Designing a nanobody against tRNA pseudouridine synthase C

The target is tRNA pseudouridine synthase C from Comamonas, an enzyme that converts uridine in tRNA to pseudouridine.

Target sequence, possibly one domain of the protein: MTDLPDRPCYTHPLEILWQDEDMVVVYKPAGWLVHRTPIARHETRFVLQTLRDQIGQHVWPVHRLDQGTCGVLVFALSKPACQKLAACFVDHTARKHYLALARGWLPDEVEVDYALKPDDAPEDAPAQSAQTTLRCLAHLEWPESYDKRHASTRISLVEALPKTGRRHQIRRHLKHESHPIIGDATHGKGPLNRWWAERIGLHRLWLHAHALEIPHPRTGEVMRFCADWRQLAHVPEVQQWQQLLAVPGWQATARGLPASCGLPLPQAV

Starting nanobody: QLQLVESGGGLVQAGGSMRLSCAASRNIIVYILGWHRQAPGKQRELVAKIRILSADYADSVKGRFTISRDNTKNTVYLQMNSLKVEDTAVYYCAAYDPSTGRDYWGQGTQVTVSS

Structure prediction before any mutation:
């Protein structure tokens, strides 16, 4: 990239959630890329480059989040750690927990087993297996109607647990279930996204990599990393989530709430 | 028939701070809320507007004023810092109902910034 400076233009440090000799866990902001790619030549906000400069040492990517997705992201600090951590995402020993806002009211739990093609694959390329568990945590009934067929507009707070890690997997699986993520410019509903933006100011993908459970690359001990909302209370995305979840009229489902990282969910009735 | 009642206005010295409040008579979740002001001899102008997840500000107040809302108390606030004499005006709370296209206005509260 000949038209970019030697260093990222961003001067704000990344939030480091955990660091030891083998790994570093950060909070990825929405709108940042994990690392530079040829099609993103005009972008200046890269987590890998910023983190490397911030901690003064080489870092290895072991998994990715979409540009619009915020939340927990892990890097390795050595090649042996990278190999072990990356294997956990391939063999599904890493357990990933996401939060999303989805159109409509989902059922309590949905198991989605629906194969996905890579976006750049030829038409005749086989779809790759993809599996996501979707759990509805809460419903909101917004008292204004988006379309005239209904008296109100419904959204769900959804926990997504992808078993596989295909590109845009949660976003495409929610679309497949007819519950696209609010603010998803690619797989969502454009008129609905604009309708919500006009009313509540929602201008981004509402998908949050809330927590990650993964074996430590040296000790094998299962670690749990989360975007702790109390620790991250100054982060804009966390503030927006807190404001939305504080809206009166959320009704928790009978499922019960996941283990909290400071998440301010409404109480189950 | 939404009713809006402002409070918190008064006299303050330049460089000082003041917080305005606006209490609504019913749930405000669906409304786009805002503060406008009208200085003597001037037209009413937008100061700040807030949705649930975002706020917009007039250029003249950016960095000095903060709009916020408490949906459980049906209240909207305007925190005004680094006040200037030119901020002297009657401040009005407003609510826009996008489902009906109607605007609702409070009675106004006087803010006077002395040098």
């Amino acid at each position: 990239m000949t038209d970019l400076p030697d260093r990222p233009c961003y001067t704000h440090p990344l939030e480091i959630l955990w660091q030891d000799e083998d790994m570093v866990v950060v909070y990825k902001p929405a709108g940042w890329l994990v690392h530079r790619t040829p099609i993103a030549r005009h972008e200046t906000r890269f987590v890998l480059q910023t983190l490397r400069d911030q901690i003064g040492q080489h870092v290895w990517p072991v998994h990715r989040l979409d540009q619009g997705t915020c939340g927990v992201l892990v890097f390795a600090l050595s090649k042996p750690a990278c190999q072990k951590l990356a294997a956990c995402f391939v063999d599904h020993t890493a357990r990933k927990h996401y939060l999303a806002l989805a159109r409509g009211w989902l059922p309590d739990e949905v198991e989605v087993d629906y194969a996905l093609k890579p976006d750049d694959a030829p038409e005749d390329a086989p779809a790759q297996s993809a599996q996501t568990t979707l759990r509805c945590l809460a419903h909101l009934e917004w008292p204004e109607s988006y379309d005239k067929r209904h008296a109100s507009t419904r959204i769900s707070l959804v926990e997504a647990l992808p078993k596989t890690g295909r590109r845009h997997q949660i976003r495409r699986h929610l679309k497949h279930e007819s519950h696209p993520i609010i603010g998803d410019a690619t797989h969502g509903k454009g008129p609905l996204n604009r309708w919500w933006a006009e009313r509540i100011g929602l201008h981004r993908l509402w998908l949050h990599a809330h927590a990650l459970e993964i074996p430590h690359p040296r000790t094998g001990e299962v670690m749990r990393f989360c975007a702790d909302w109390r620790q991250l209370a100054h982060v804009p995305e966390v503030q927006q989530w807190q404001q939305l979840l504080a809206v009166p009229g959320w009704q928790a489902t009978a499922r019960g709430l996941p283990a909290s990282c400071g998440l301010p969910l409404p109480q189950a009735v | 028939q939404l009713q809006l009642v402002e409070s918190g206005g008064g006299l303050v010295q330049a460089g000082g701070s003041m917080r305005l409040s606006c209490a609504a008579s019913r749930n405000i979740i669906v409304y786009i809320l805002g503060w406008h002001r009208q200085a003597p001899g001037k037209q009413r102008e937008l100061v700040a507007k807030i949705r649930i997840l975002s706020a917009d500000y007039a250029d003249s107040v950016k960095g000095r004023f903060t709009i916020s809302r408490d949906n459980t108390k049906n209240t909207v606030y305007l925190q005004m810092n680094s006040l200037k004499v030119e901020d002297t005006a009657v401040y009005y709370c407003a609510a826009y109902d996008p489902s009906t296209g109607r605007d609702y206005w409070g009675q106004g509260t006087q803010v006077t910034v002395s040098s």

The site comprises three stretches of the target: W142 to E144 in a strand and loop, W195 to W206 in a helix and loop, and Q240 to P248 in another helix and loop. Numbering is sequential along each chain rather than by an antibody scheme. Here, every residue numbered 115 or below is the binder's, and every higher one is the target's. All structures and binding changes are computed predictions, not experimental observations.

1. Q: Suppose someone swaps I29L/V30P into CDR1 of the starting design. Is that an upgrade for binding? A: Yes, a predicted upgrade. L29 keeps the isoleucine's contacts with target W142, P143 and V247 and adds P248. P30 lies against P143 and E144, where valine meets W142 and P143. Elsewhere, binder I52 gains a backbone hydrogen bond with R199, L53 leaves L202, and D97 comes near the similarly charged E144. Leucine may fit this nonpolar patch better, but neither edit can be credited alone. Both carry forward.

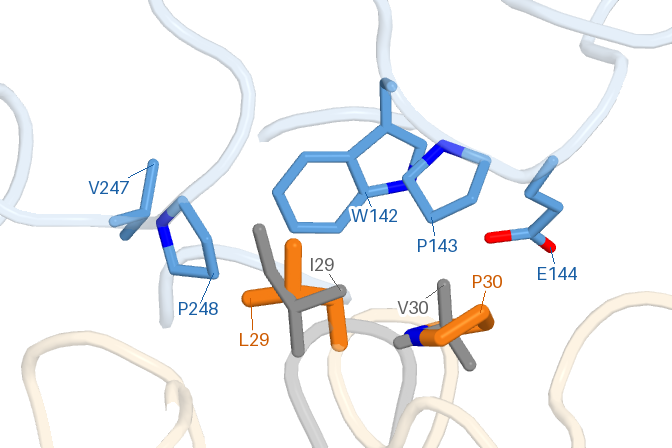
I29L/V30P, with old side chains in gray, new ones in orange, and target W142, P143, E144, V247 and P248 in blue. Only one of the repeated predictions is pictured each time, with dashes for its possible hydrogen bonds; the text counts only contacts that most of the models share.

2. Q: Say we engineer L29D/P98M into the best design so far. Gain, loss or no real change in binding? A: A large predicted loss. Beforehand, L29 rests on its nonpolar patch and P98, in CDR3, on target E198 and R199. The variant cannot be placed reliably, so its contacts are unknown. Burying an aspartate is plausibly costly, though the methionine may contribute.

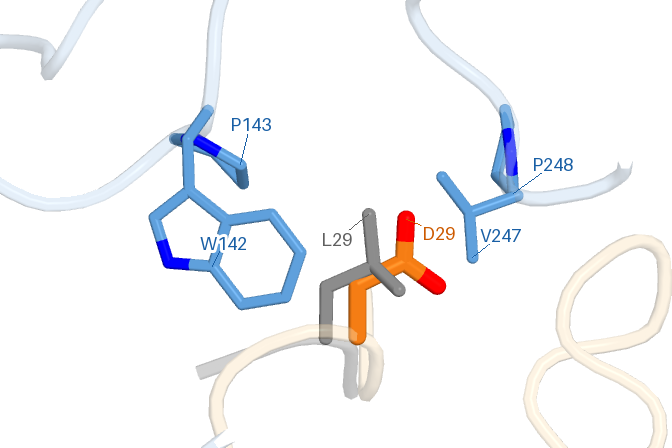
L29D overlaid on the earlier pose, beside target W142, P143, V247 and P248.

3. Q: Any binding benefit from L29I/P30T? A: None; the pair is predicted to be a serious liability. The binder shifts, and I29 meets target A246 and P248, giving up W142, P143 and V247. T30 touches W142 instead of P143 and E144. Binder I52 also loses its backbone hydrogen bonds with R199 and I200, which suggests that CDR1 edits can unsettle CDR2.

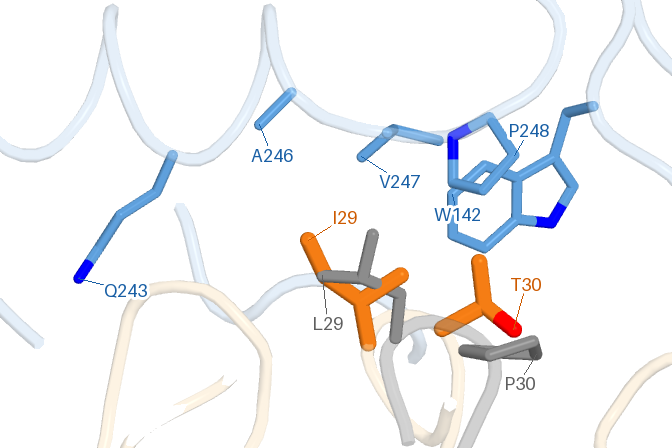
L29I/P30T, with the old binder overlaid on the new pose, near target W142, A246, V247 and P248.

4. Q: True or false: compared with the best design so far, P30I/S99G changes binding very little. A: True, as modelled. I30 lies against target W142, P143 and V247, contacts that L29 surrenders as the binder shifts. In CDR3, G99 only grazes P143, without serine's hydrogen bonds to E144 and R199, while binder K49 gains a salt bridge with E198. Gains and losses may cancel. Neither edit is kept.

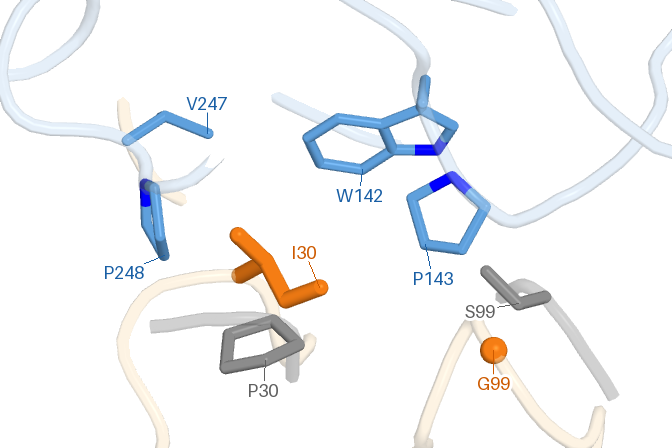
P30I/S99G, with the old binder overlaid on the new pose, near target W142, P143, V247 and P248.

5. Q: How would L29K change the interaction with the target? A: It is expected to weaken it greatly. Leucine sits among target W142, P143, V247 and P248, whereas the lysine variant has no dependable placement. Together with design 2, this suggests that the patch accommodates neither charge.

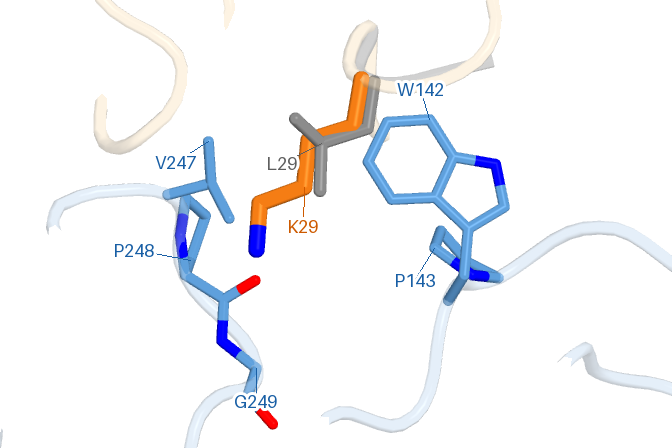
L29K overlaid on the earlier pose, beside target W142, P143, V247 and P248.

6. Q: Suppose someone swaps in D103Y. Is that an upgrade for binding? A: Yes, a computed upgrade. Neither aspartate nor tyrosine makes lasting contact with the target from this CDR3 position, so the contacts do not explain the result. D103Y joins the best design so far.

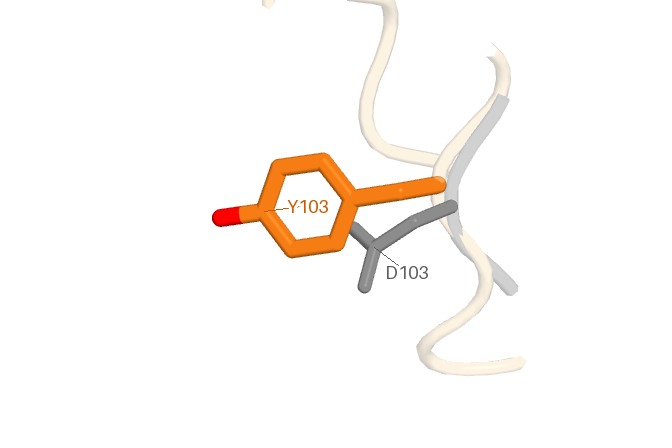
D103Y, with no target residue near enough to draw.

7. Q: Say we engineer L29V into the binder. Gain, loss or no real change in binding? A: A large loss is predicted. Valine still touches target W142, V247 and P248 but misses P143. In CDR3, P98 leaves E198, and S99 loses its hydrogen bond to R199 while settling against E144. Being nonpolar is apparently not enough at position 29, where leucine's reach and shape may matter.

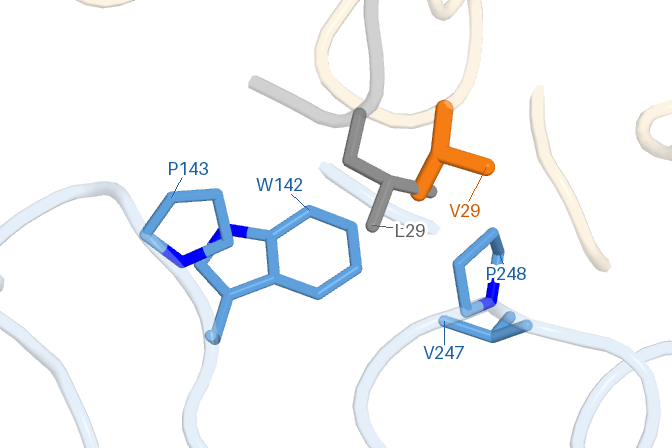
L29V beside target W142, P143, V247 and P248.

8. Q: Any binding benefit from I52Y? A: None; it is a major predicted liability. This CDR2 isoleucine nestles against target W142, I200 and V247. Tyrosine keeps the backbone bonds to R199 and I200, reaches Q243 and L244, and hydrogen bonds to the backbone of Q243 and V247. However, it leaves W142, and binder L29 loses P248. The ring may be too bulky for isoleucine's niche, whatever bonds it adds.

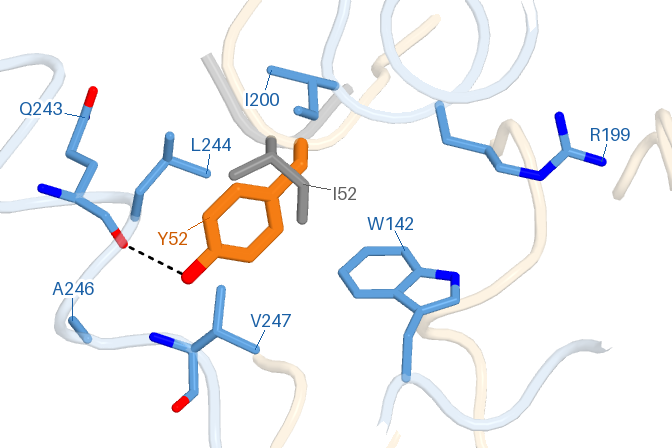
I52Y among target W142, R199, I200, Q243, L244 and V247.

9. Q: True or false: compared with the best design so far, L29E/I52R changes binding very little. A: False; predicted binding deteriorates sharply. L29 and I52 both lean on target W142 and V247, and no trustworthy arrangement emerges with their replacements. Charges probably suit this greasy surface poorly, though the two effects cannot be separated.

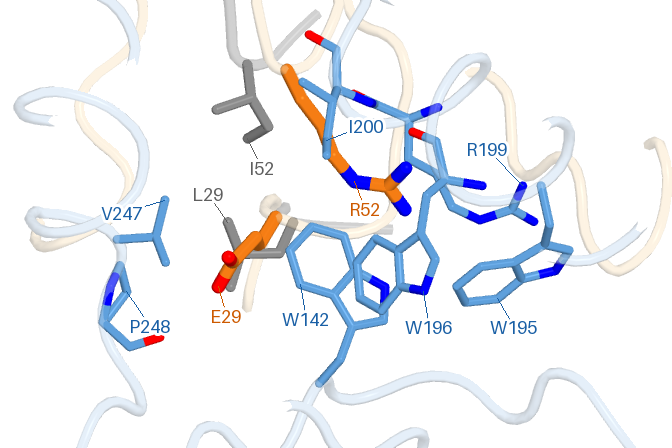
L29E/I52R overlaid on the earlier pose, near target W142, R199, I200, V247 and P248.

10. Q: How would R51W change the interaction with the target? A: It would weaken it severely, according to the prediction. In CDR2, R51 forms a salt bridge with target E198, hydrogen bonds to its backbone and lies along R199, I200 and G201. The variant's placement is too uncertain to give contacts. Tryptophan's bulk and lack of positive charge are both plausible causes.

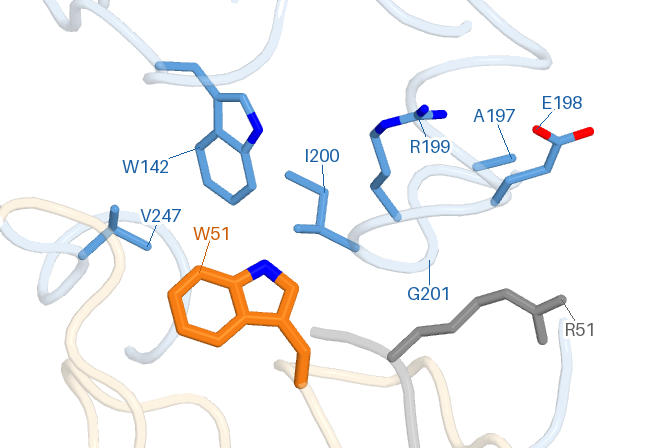
R51W near target E198, R199, I200 and G201.

11. Q: Suppose someone swaps in D97S. Is that an upgrade for binding? A: Yes, it is modelled as one. D97, in CDR3, sits close to target E144, and both are negative. Serine makes no persistent contact, and binder L53 loses its touch on L244, so the benefit likely comes from relieving repulsion. D97S carries forward.

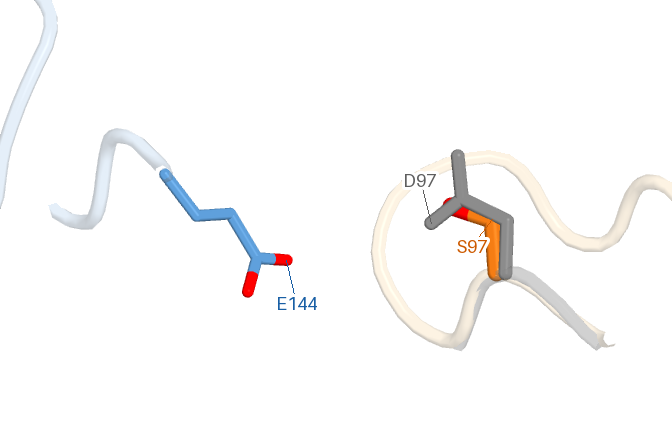
D97S near target E144.

12. Q: Say we engineer P30Y into the binder. Gain, loss or no real change in binding? A: A steep predicted loss. Tyrosine meets target W142 and P143 in place of proline's P143 and E144. Binder L29 loses W142 and P143, and N27 loses P143. The large ring may crowd its neighbors, although design 4 sheds those L29 contacts without an overall penalty.

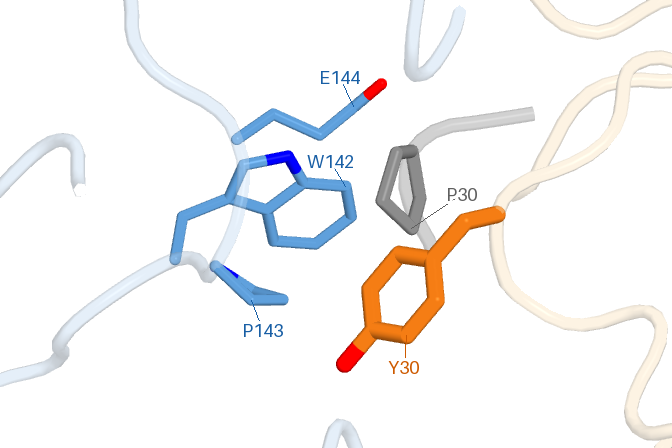
P30Y beside target W142, P143 and E144.

13. Q: Any binding benefit from I52F? A: None; it is computed to be a heavy liability. Like tyrosine, phenylalanine trades target W142 for Q243 and L244, and binder L29 again loses P248. The backbone bond from position 52 to I200 also goes. Two similar results suggest that aromatic rings fit poorly here.

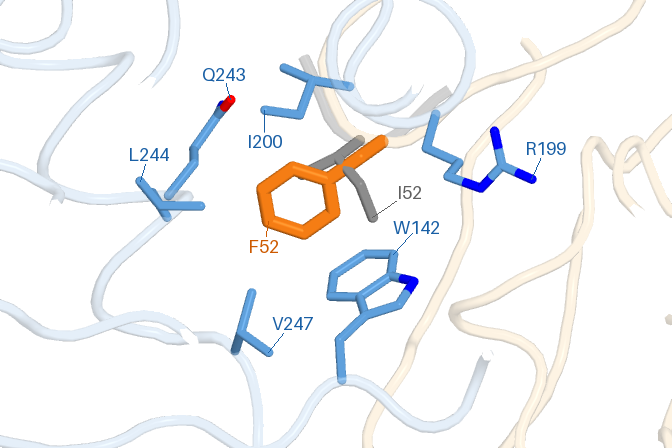
I52F among target W142, R199, I200, Q243, L244 and V247.

14. Q: True or false: compared with the best design so far, P30L/S54N changes binding very little. A: False; modelled binding deteriorates greatly. L30 keeps proline's contacts and adds target W142. In CDR2, N54 still touches G201 but lacks serine's hydrogen bond to its backbone, and binder R51 loses its salt bridge with E198. These polar losses may explain the drop, but either edit could be responsible.

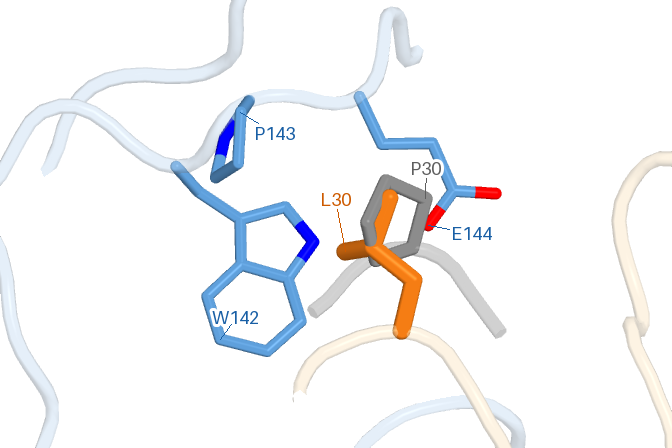
P30L beside target W142, P143 and E144.

15. Q: How would R51K/S99Y change the interaction with the target? A: It is predicted to weaken it greatly. K51 preserves the salt bridge with target E198 and bonds to the backbone of A197 and E198. Y99 rests on P143, forfeiting serine's hydrogen bonds to E144 and R199. The binder shifts, and L29 leaves W142 and P143. Design 4 tolerates similar losses, so tyrosine's bulk or lysine's different geometry may be the cause.

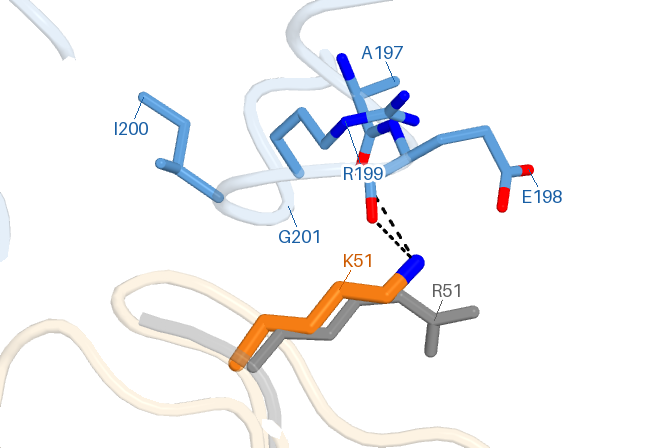
R51K near target A197, E198, R199, I200 and G201.

The best overall is design 11, which carries I29L/V30P/D97S/D103Y. It has a confidently modelled interface and is predicted to bind far better than the start.

Final sequence: QLQLVESGGGLVQAGGSMRLSCAASRNILPYILGWHRQAPGKQRELVAKIRILSADYADSVKGRFTISRDNTKNTVYLQMNSLKVEDTAVYYCAAYSPSTGRYYWGQGTQVTVSS

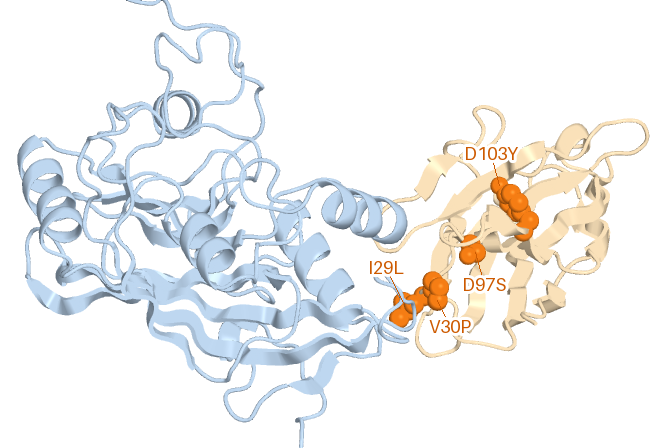
The final complex, with the target pale blue, the binder pale orange and side chains that differ from the start as orange spheres.

The predictions favor a binder that covers target W142 and V247 with medium-sized aliphatic side chains: leucine at 29 and isoleucine at 52. Proline at 30 accompanies them, though isoleucine is tolerated there alongside S99G. In the favored CDR2, R51 pairs with target E198, the backbones of I52 and L53 bond to the R199 to I200 stretch, L53 lies against L202 and W206, and S54 bonds to G201. In CDR3, the predictions prefer neutral serine to aspartate at 97, near E144, and tyrosine at 103 for unexplained reasons, with P98 and S99 supplying the contacts. They disfavor charge or a shorter side chain at 29, and aromatic rings at 30, 51 or 52.